Shaping a minibinder for the ribonuclease P protein

The target is the protein component of ribonuclease P from Gammaproteobacteria, part of the enzyme that trims the 5′ leader from precursor tRNAs. The site is a β-sheet with an exposed edge strand, bordered by helices and loops rich in arginine and lysine.

Target sequence: MSPKSGENAPCRFPKTARLGTAADFRRVFARPVRSTDDYFTVQALSGHAGRARLGLAIAKRHVRRAVDRNRLKRIAREVFRHEQMRLAGIDFVVSARAPAATAQRQILAESLRQHFERLHGRIDRTDPQARRGARTSQPR

Starting binder, 64 residues: MSEEDKSLLRFMKVLAQVMLEDYGPEEETDFGMYDDDDEWVEFDSEEMKKIMREFIKEVFGVEQ

Here is the predicted structure of the unmutated complex.
């Protein structure tokens, strides 16, 4: 069974990701670009063709309650979906800082939106592949 | 290796870099991503800790 079936999503890394991840990180150390404000640190790295992807890493010591962490995941998802077509080819990871746990939704959303836009602009200037989009560049 | 596997490995690299730079491998963290169907995929924190410890040892050498 491939580790990429939908069932490997809930709680586990696939075996291939575990083994390959260590070797890949040793050989290829890439430096993502970073943007930080009071509520979030967001990092981005380009290097694939396809839809933009959103990951989150929310430390429990910054956001203690699970309900608050789930709220932040949901807010980030909503903001990201509105921008996802424009951000194609980029992976984003959002880390929450303690003030995000109690901030209003509109403040959090605007913060995230500004991070995505800022990082997109930086990657666009330094990585031409991030500007390409998904159209005829993949004719197969 | 499939194109999907390669794509996942690149994303895991970004996640690992965030964890190494901001939290360290022992931090208790909700960790995951949204998949193509918009469903939250949570990664096992114990599995991630093992990967991070191996990664620190291999990449950063004696400093870790």
């Amino acid at each position: 069974m491939s580790p990429k079936s939908g069932e490997n999503a809930p709680c586990r890394f696939p075996k291939t990701a575990r083994l390959g991840t260590a070797a890949d990180f040793r050989r290829v150390f890439a430096r993502p670009v970073r943007s930080t404000d009071d509520y979030f640190t967001v990092q981005a790295l380009s290097g694939h063709a396809g839809r933009a992807r959103l990951g989150l890493a929310i430390a429990k010591r910054h956001v203690r309650r699970a309900v608050d962490r789930n709220r932040l995941k949901r807010i980030a998802r909503e903001v990201f979906r509105h921008e996802q077509m424009r951000l194609a080819g980029i992976d984003f990871v959002v880390s929450a800082r303690a003030p995000a746990a109690t901030a209003q939704r509109q403040i959090l959303a605007e913060s995230l939106r500004q991070h995505f836009e800022r990082l997109h602009g930086r990657i666009d200037r330094t990585d031409p592949q991030a500007r390409r989009g998904a159209r005829t560049s993949q004719p197969r | 290796m499939s194109e999907e596997d390669k794509s996942l490995l690149r994303f895991m690299k970004v996640l690992a870099q965030v964890m190494l730079e901001d939290y360290g491998p022992e931090e208790e963290t909700d960790f995951g991503m949204y998949d193509d169907d918009d469903e939250w995929v949570e990664f096992d924190s114990e599995e991630m800790k093992k990967i991070m410890r191996e990664f620190i040892k291999e990449v950063f050498g004696v400093e870790q």

The binder has two helices and two strands. Its first helix lies across the target's sheet near Val93, while its first strand pairs with the target's backbone at Leu54, Leu56 and Ile58. All structures and binding effects here are computed, so experiments could tell a different story. Each variant is built on and compared with the working design, meaning the best so far.

1. If L9M/D36G/F60L is introduced, predicted binding is poorer. The binder's Leu9 originally rests on target Ala17, and the backbone of its Asp36 hydrogen-bonds to target Arg51, while its Phe60 has no stable partner. The variant cannot be placed reliably, so no lost contact can be singled out.

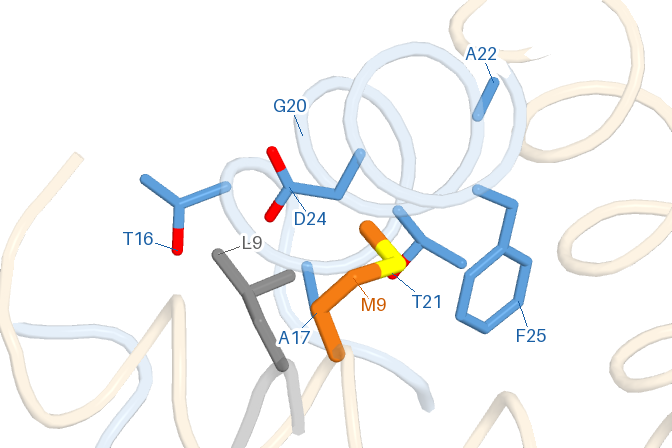
L9M, overlaid on the earlier pose near target Ala17, Asp24 and Phe25, with the old side chain gray, the new one orange and target residues blue. In every panel, a dashed line is a polar contact in that particular model; the text follows the consensus of the predictions, so the two can differ.

2. The binder carrying V14L is predicted to outperform the working design. Valine at this first-helix position touches target Leu45 and Val93; leucine keeps Val93 and trades Leu45 for Pro32 and Gln43. The longer hydrophobic side chain probably spans this part of the sheet better, and V14L is carried forward.

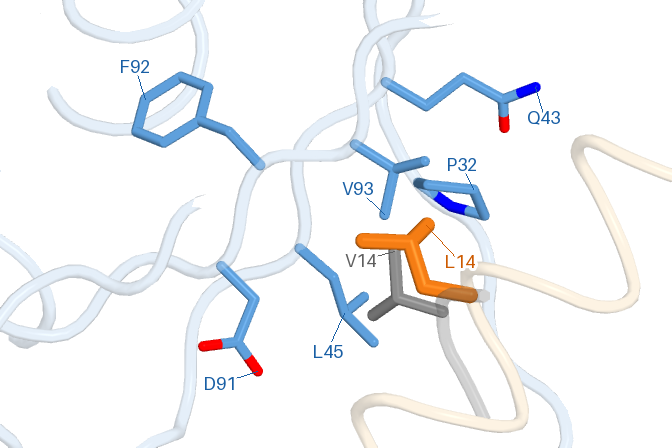
V14L among target Pro32, Gln43, Leu45 and Val93.

3. For F11V/L15F/D35E/W40R, the prediction is that binding goes down. The binder's Phe11 covers target Arg53, Gly55, Asp91 and Val93, whereas valine only grazes Arg53. Replacing binder Trp40 gives up packing on target Leu56 and Lys73. The new Phe15 and Glu35 add contacts, but apparently too few to offset losing those aromatic rings.

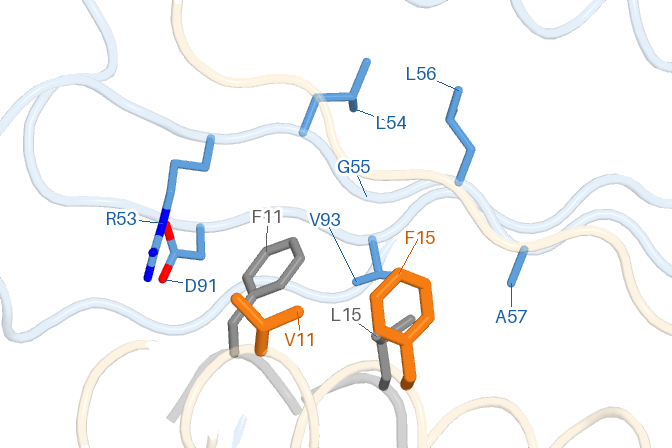
F11V and L15F beside target Arg53, Gly55, Ala57, Asp91 and Val93.

4. It would seem that L9A leaves predicted affinity where it was. Neither leucine nor alanine at this first-helix position holds a steady target contact in the current pose, which may explain the tolerance. The working design keeps Leu9.

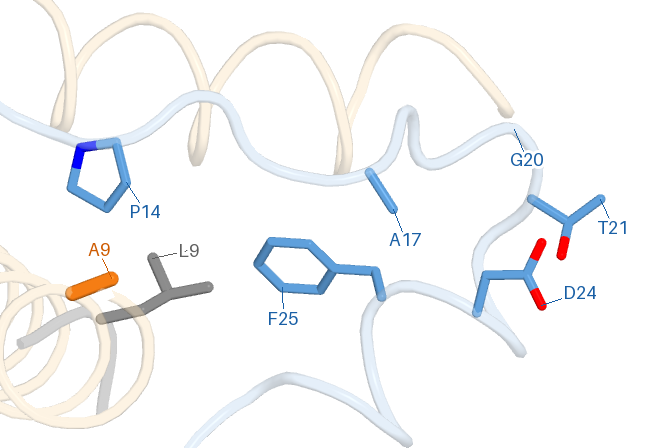
L9A near target Pro14, Ala17 and Phe25.

5. With E28K/D35E/E58D, binding is expected to be far poorer. Of the original residues, only the binder's loop residue Glu28 engages the target, through packing and a backbone hydrogen bond with Lys60. Putting lysine beside lysine could cause repulsion, but with three mutations and no dependable pose, that remains a guess.

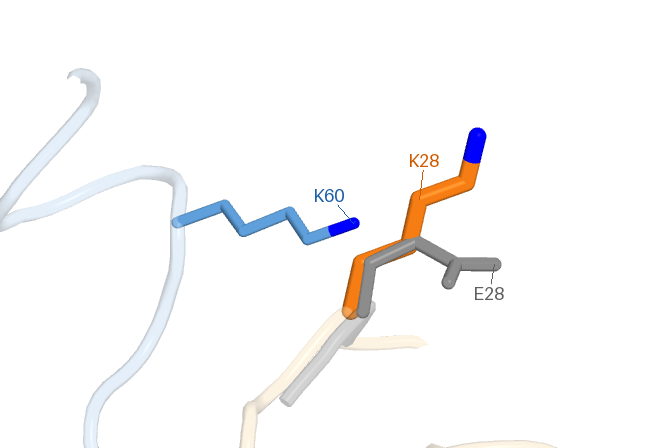
E28K beside target Lys60.

6. The F43L variant matches the working design in modelled binding. Neither side chain at this second-strand position steadily touches the target. The binder shifts, and its Asp22, for example, exchanges a hydrogen bond to target Ser95 for one to Gln43. Such trades may cancel out, and the mutation is not kept.

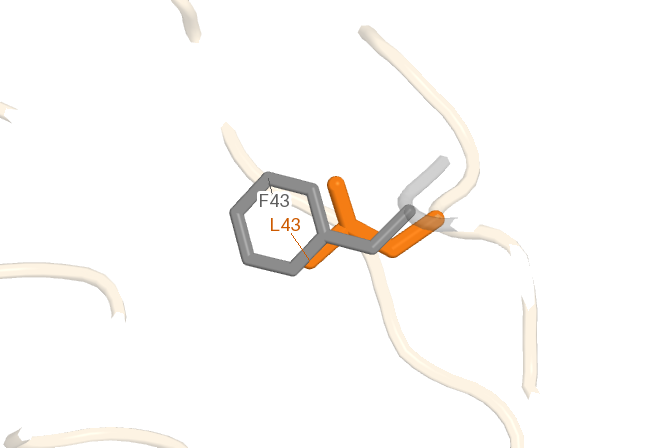
F43L, with the old binder overlaid on the new pose.

7. The call for Q17E is that predicted binding falls. The binder's Gln17 brushes target Ala30, Pro32 and Gln43, while glutamate finds no lasting partner. A charge may be harder to accommodate than a neutral amide beside these uncharged residues. Binder Phe11 also loses its contact with target Gly55.

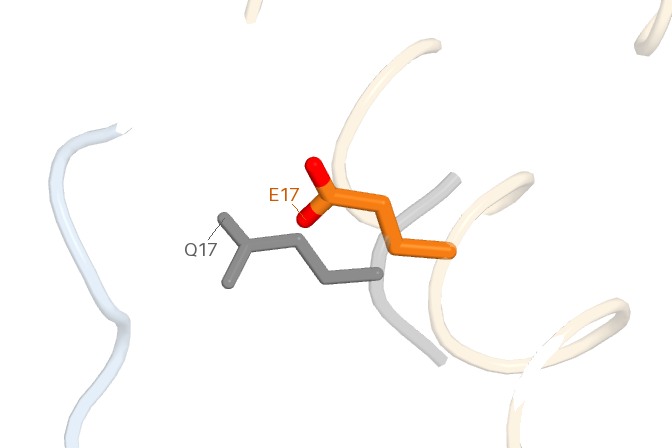
Q17E, with the earlier binder superimposed on the new pose.

8. R10S/E27M/E28H appears to leave computed affinity far lower. In the working design, binder Arg10 hydrogen-bonds to the backbone of target Gly47, and binder Glu27 and Glu28 meet target Arg61 and Lys60. Removing both acids, and with them the salt bridge to Arg61, plausibly hurts, though no trustworthy pose is available to check this.

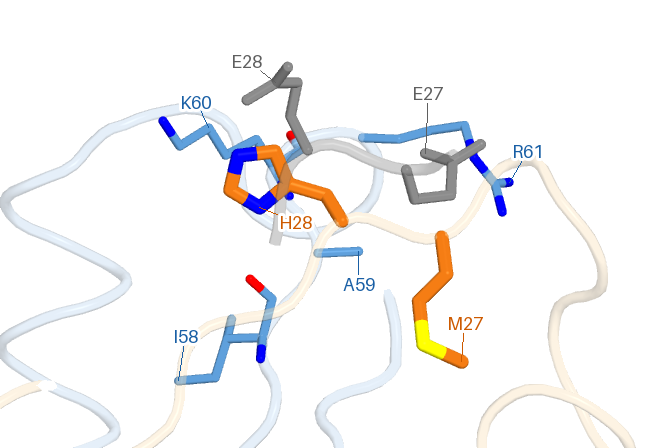
E27M and E28H, overlaid on the earlier pose beside target Ala59, Lys60 and Arg61.

9. If D5E/G32A/E54K/V62I is made, binding is predicted to improve. The pose shifts, bringing binder Glu5 onto target Pro14 and binder Lys54 onto target Phe13, where neither position had a steady contact. Binder Lys6 gains a salt bridge to target Asp24. The new Ala32 preserves the backbone bond to target Leu56, and Ile62 stays off the interface. Engaging the target's N-terminal region may be the benefit, but no single mutation can be credited. All four enter the working design.

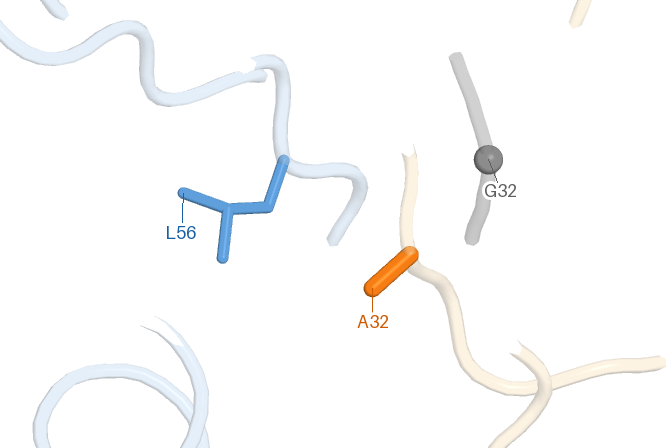
G32A beside target Leu56.

10. Carrying M1L/E3P/D30E/V41F, the binder is predicted to underperform the working design. Its first residue lets go of target Ala17, Arg18 and Leu19, its Pro3 cannot keep the salt bridge to target Arg27, and its Phe41 loses valine's contact with target Pro10. Binder Glu30 retains the salt bridges to target Arg69 and Lys73, making the other mutations likelier causes.

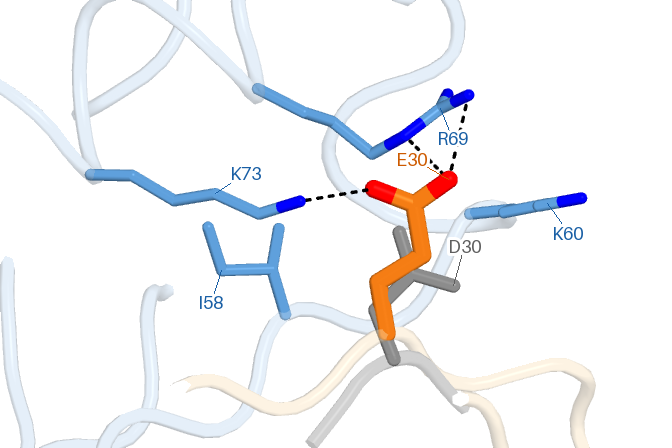
D30E with target Ile58, Lys60, Arg69 and Lys73.

11. For E5I, computed binding is down. The binder's Glu5 lies against target Pro14, and isoleucine fails to hold that contact despite being more hydrophobic. Binder Lys54 also leaves target Phe13. Reach may matter here, since the shorter aspartate lacks the Pro14 contact too.

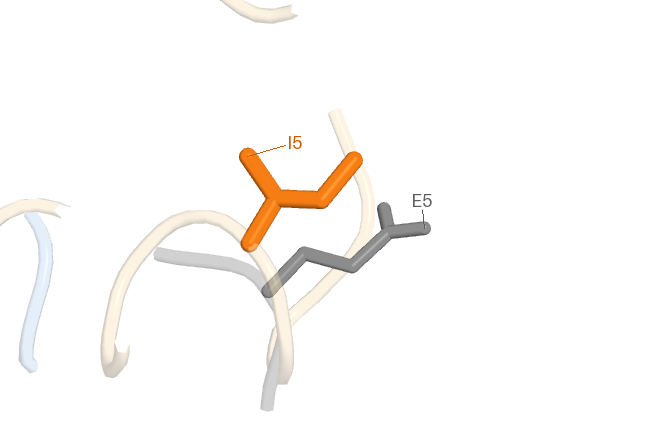
E5I, with the old binder placed on the new pose.

12. It would seem that M33Y raises predicted affinity. Methionine in the first strand rests on target Pro10, whereas tyrosine only skims target Leu54 and Gly55. Binder Trp40 gains packing against target Leu56, so the effect may be indirect, but the contacts do not clearly explain it. M33Y is carried forward.

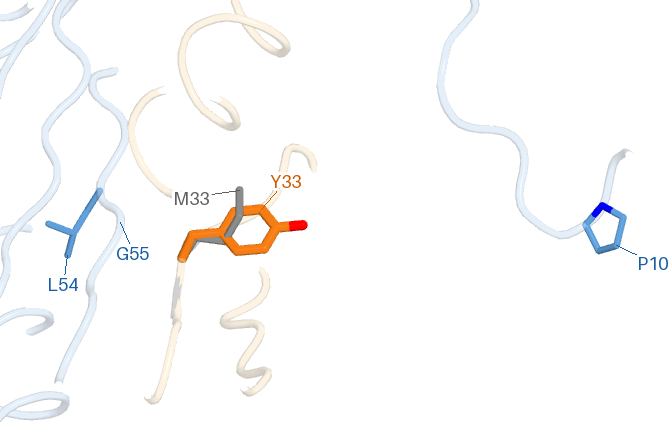
M33Y near target Pro10, Leu54 and Gly55.

13. If D22P/V41I/M48G is introduced, binding is expected to be much poorer. Binder Asp22 forms a salt bridge with target Arg34, while proline merely grazes target Arg61 in a shifted pose. The other two positions have no steady target contact before or after. Proline and glycine both fall in binder helices, however, and may destabilize them.

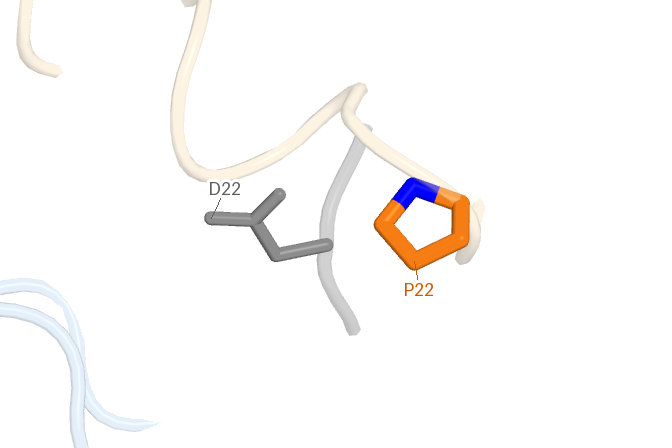
D22P, with the previous binder overlaid on the new pose.

14. The binder with D30E/D38G/I51Q outperforms the working design in modelled binding. Its Glu30 keeps the backbone bond to target Ile58 and the salt bridges to Arg69 and Lys73, and now leans on Lys60. Its Gln51 touches target Cys11 as well as Phe13, while its Gly38 gives up a salt bridge to target Arg81. All three are kept, though credit is uncertain, especially as D30E also appears in the weaker variant 10.

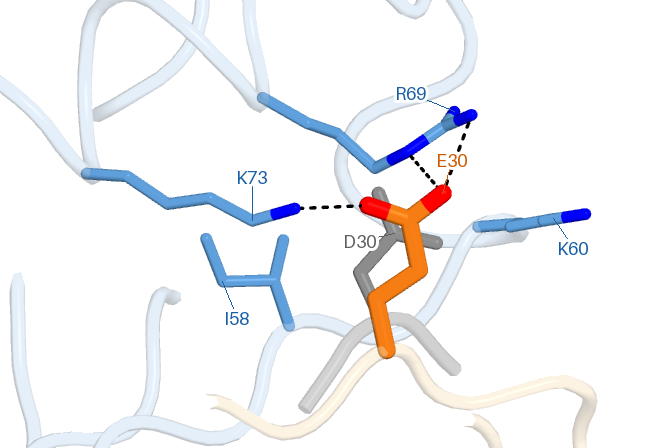
D30E amid target Ile58, Lys60, Arg69 and Lys73.

15. The prediction for R10Y/V41D/E47N/F55W is that binding drops sharply. Tyrosine removes a positive charge near target Arg27 and hydrogen-bonds to target Asp24, which looks helpful. Yet binder position 41 loses target Pro10, position 47 loses its light contacts, and position 55 loses target Phe13 and Pro14, as does binder Leu9. Releasing this target loop probably outweighs the gain.

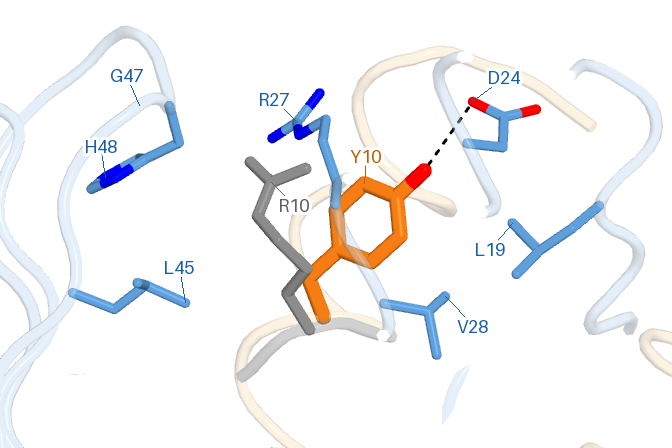
R10Y near target Asp24, Arg27 and Val28.

16. L14S/Y33F/F43M seems to leave predicted affinity lower. Binder Leu14 sits against target Pro32 and Val93, but the small, polar serine scarcely reaches Leu45 and Val93. Binder Tyr33 by now hydrogen-bonds to the backbone of target Pro10, a bond phenylalanine loses, and position 43 moves from target Cys11 to Pro10. The result fits the earlier preference for leucine at 14 without isolating it.

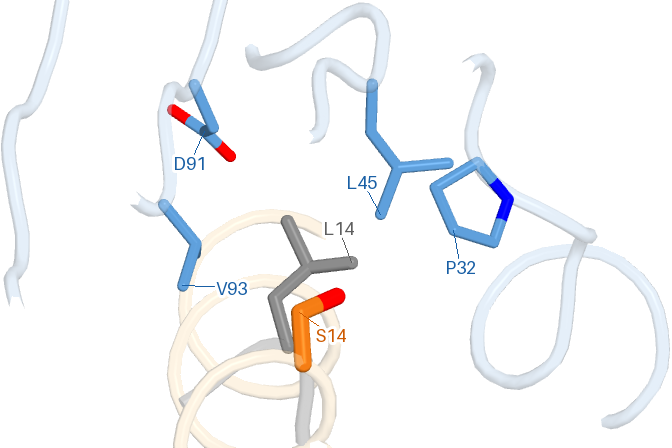
L14S among target Pro32, Leu45, Asp91 and Val93.

17. With T29D/V41I/Q51M, predicted binding is far poorer. Binder position 29 moves from target Ala57 to Ala59, and Ile41 loses target Pro10 while the new Met51 picks it up. Binder Leu8 and Leu9 also lose contacts along target Arg12 to Pro14. Aspartate suits a β-strand less well than threonine, which could contribute.

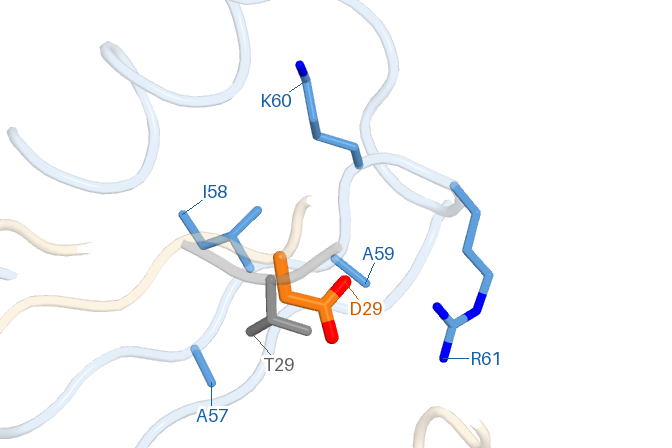
T29D beside target Ala57, Ile58, Ala59, Lys60 and Arg61.

18. The Y23D variant is predicted to fall short of the working design. At the end of the first helix, Tyr23 hydrogen-bonds to the backbones of target Ala57 and Ala96 and nestles against Ala57, Ile58, Ala59 and His62. Aspartate manages only a glancing contact with target Arg61. Even on this basic target, a negative charge seems a poor substitute for a well-fitted ring.

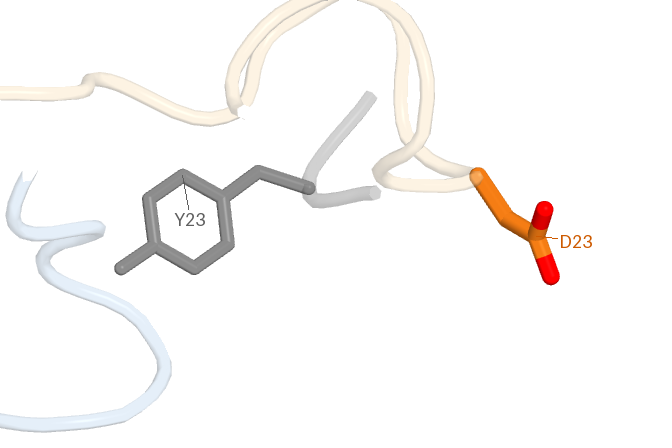
Y23D, with the old binder superimposed on the new pose.

19. For K13Q/E47V/F55I, modelled binding is down by a wide margin. Binder Lys13 hydrogen-bonds to the backbones of target Val28 and Ala30; glutamine loses both bonds, though it touches Phe25 and Phe29. Binder position 55 leaves target Phe13 and Pro14 for Phe25, and position 47 no longer brushes target Ala9 and Cys11. Any of these losses could contribute.

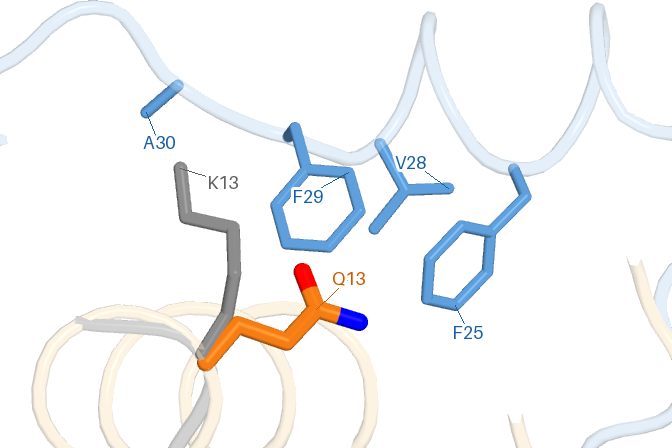
K13Q near target Phe25, Val28, Phe29 and Ala30.

The best design overall is variant 14, which carries D5E/V14L/D30E/G32A/M33Y/D38G/I51Q/E54K/V62I. It is predicted to bind far better than the starting binder, with a confidently modelled interface.

Final sequence: MSEEEKSLLRFMKLLAQVMLEDYGPEEETEFAYYDDDGEWVEFDSEEMKKQMRKFIKEVFGIEQ

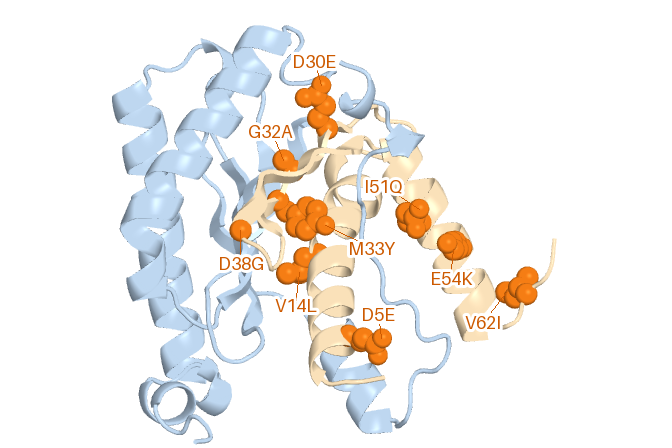
The final complex, with the target pale blue, the binder pale orange and side chains that differ from the start as orange spheres.

The predictions favor a binder that pairs its backbone with the target from Leu54 to Lys60 and covers the neighboring sheet with large side chains. Single mutations support leucine at binder position 14, tyrosine at 23 and 33, glutamate over isoleucine at 5, and glutamine over glutamate at 17.

Evidence from combined mutations is less direct. It favors aromatic residues at binder positions 11 and 40, lysine at 13 for bonds to the target's backbone, and acids at 22, 27, 28 and 30 facing target Arg34, Arg61, Lys60, Arg69 and Lys73. It also favors keeping binder Leu9, Val41 and Phe55 against the target's Pro10 to Pro14 loop. The predictions argue against shrinking the hydrophobic anchors, removing or reversing the loop's negative charges, and putting proline or glycine into the helices.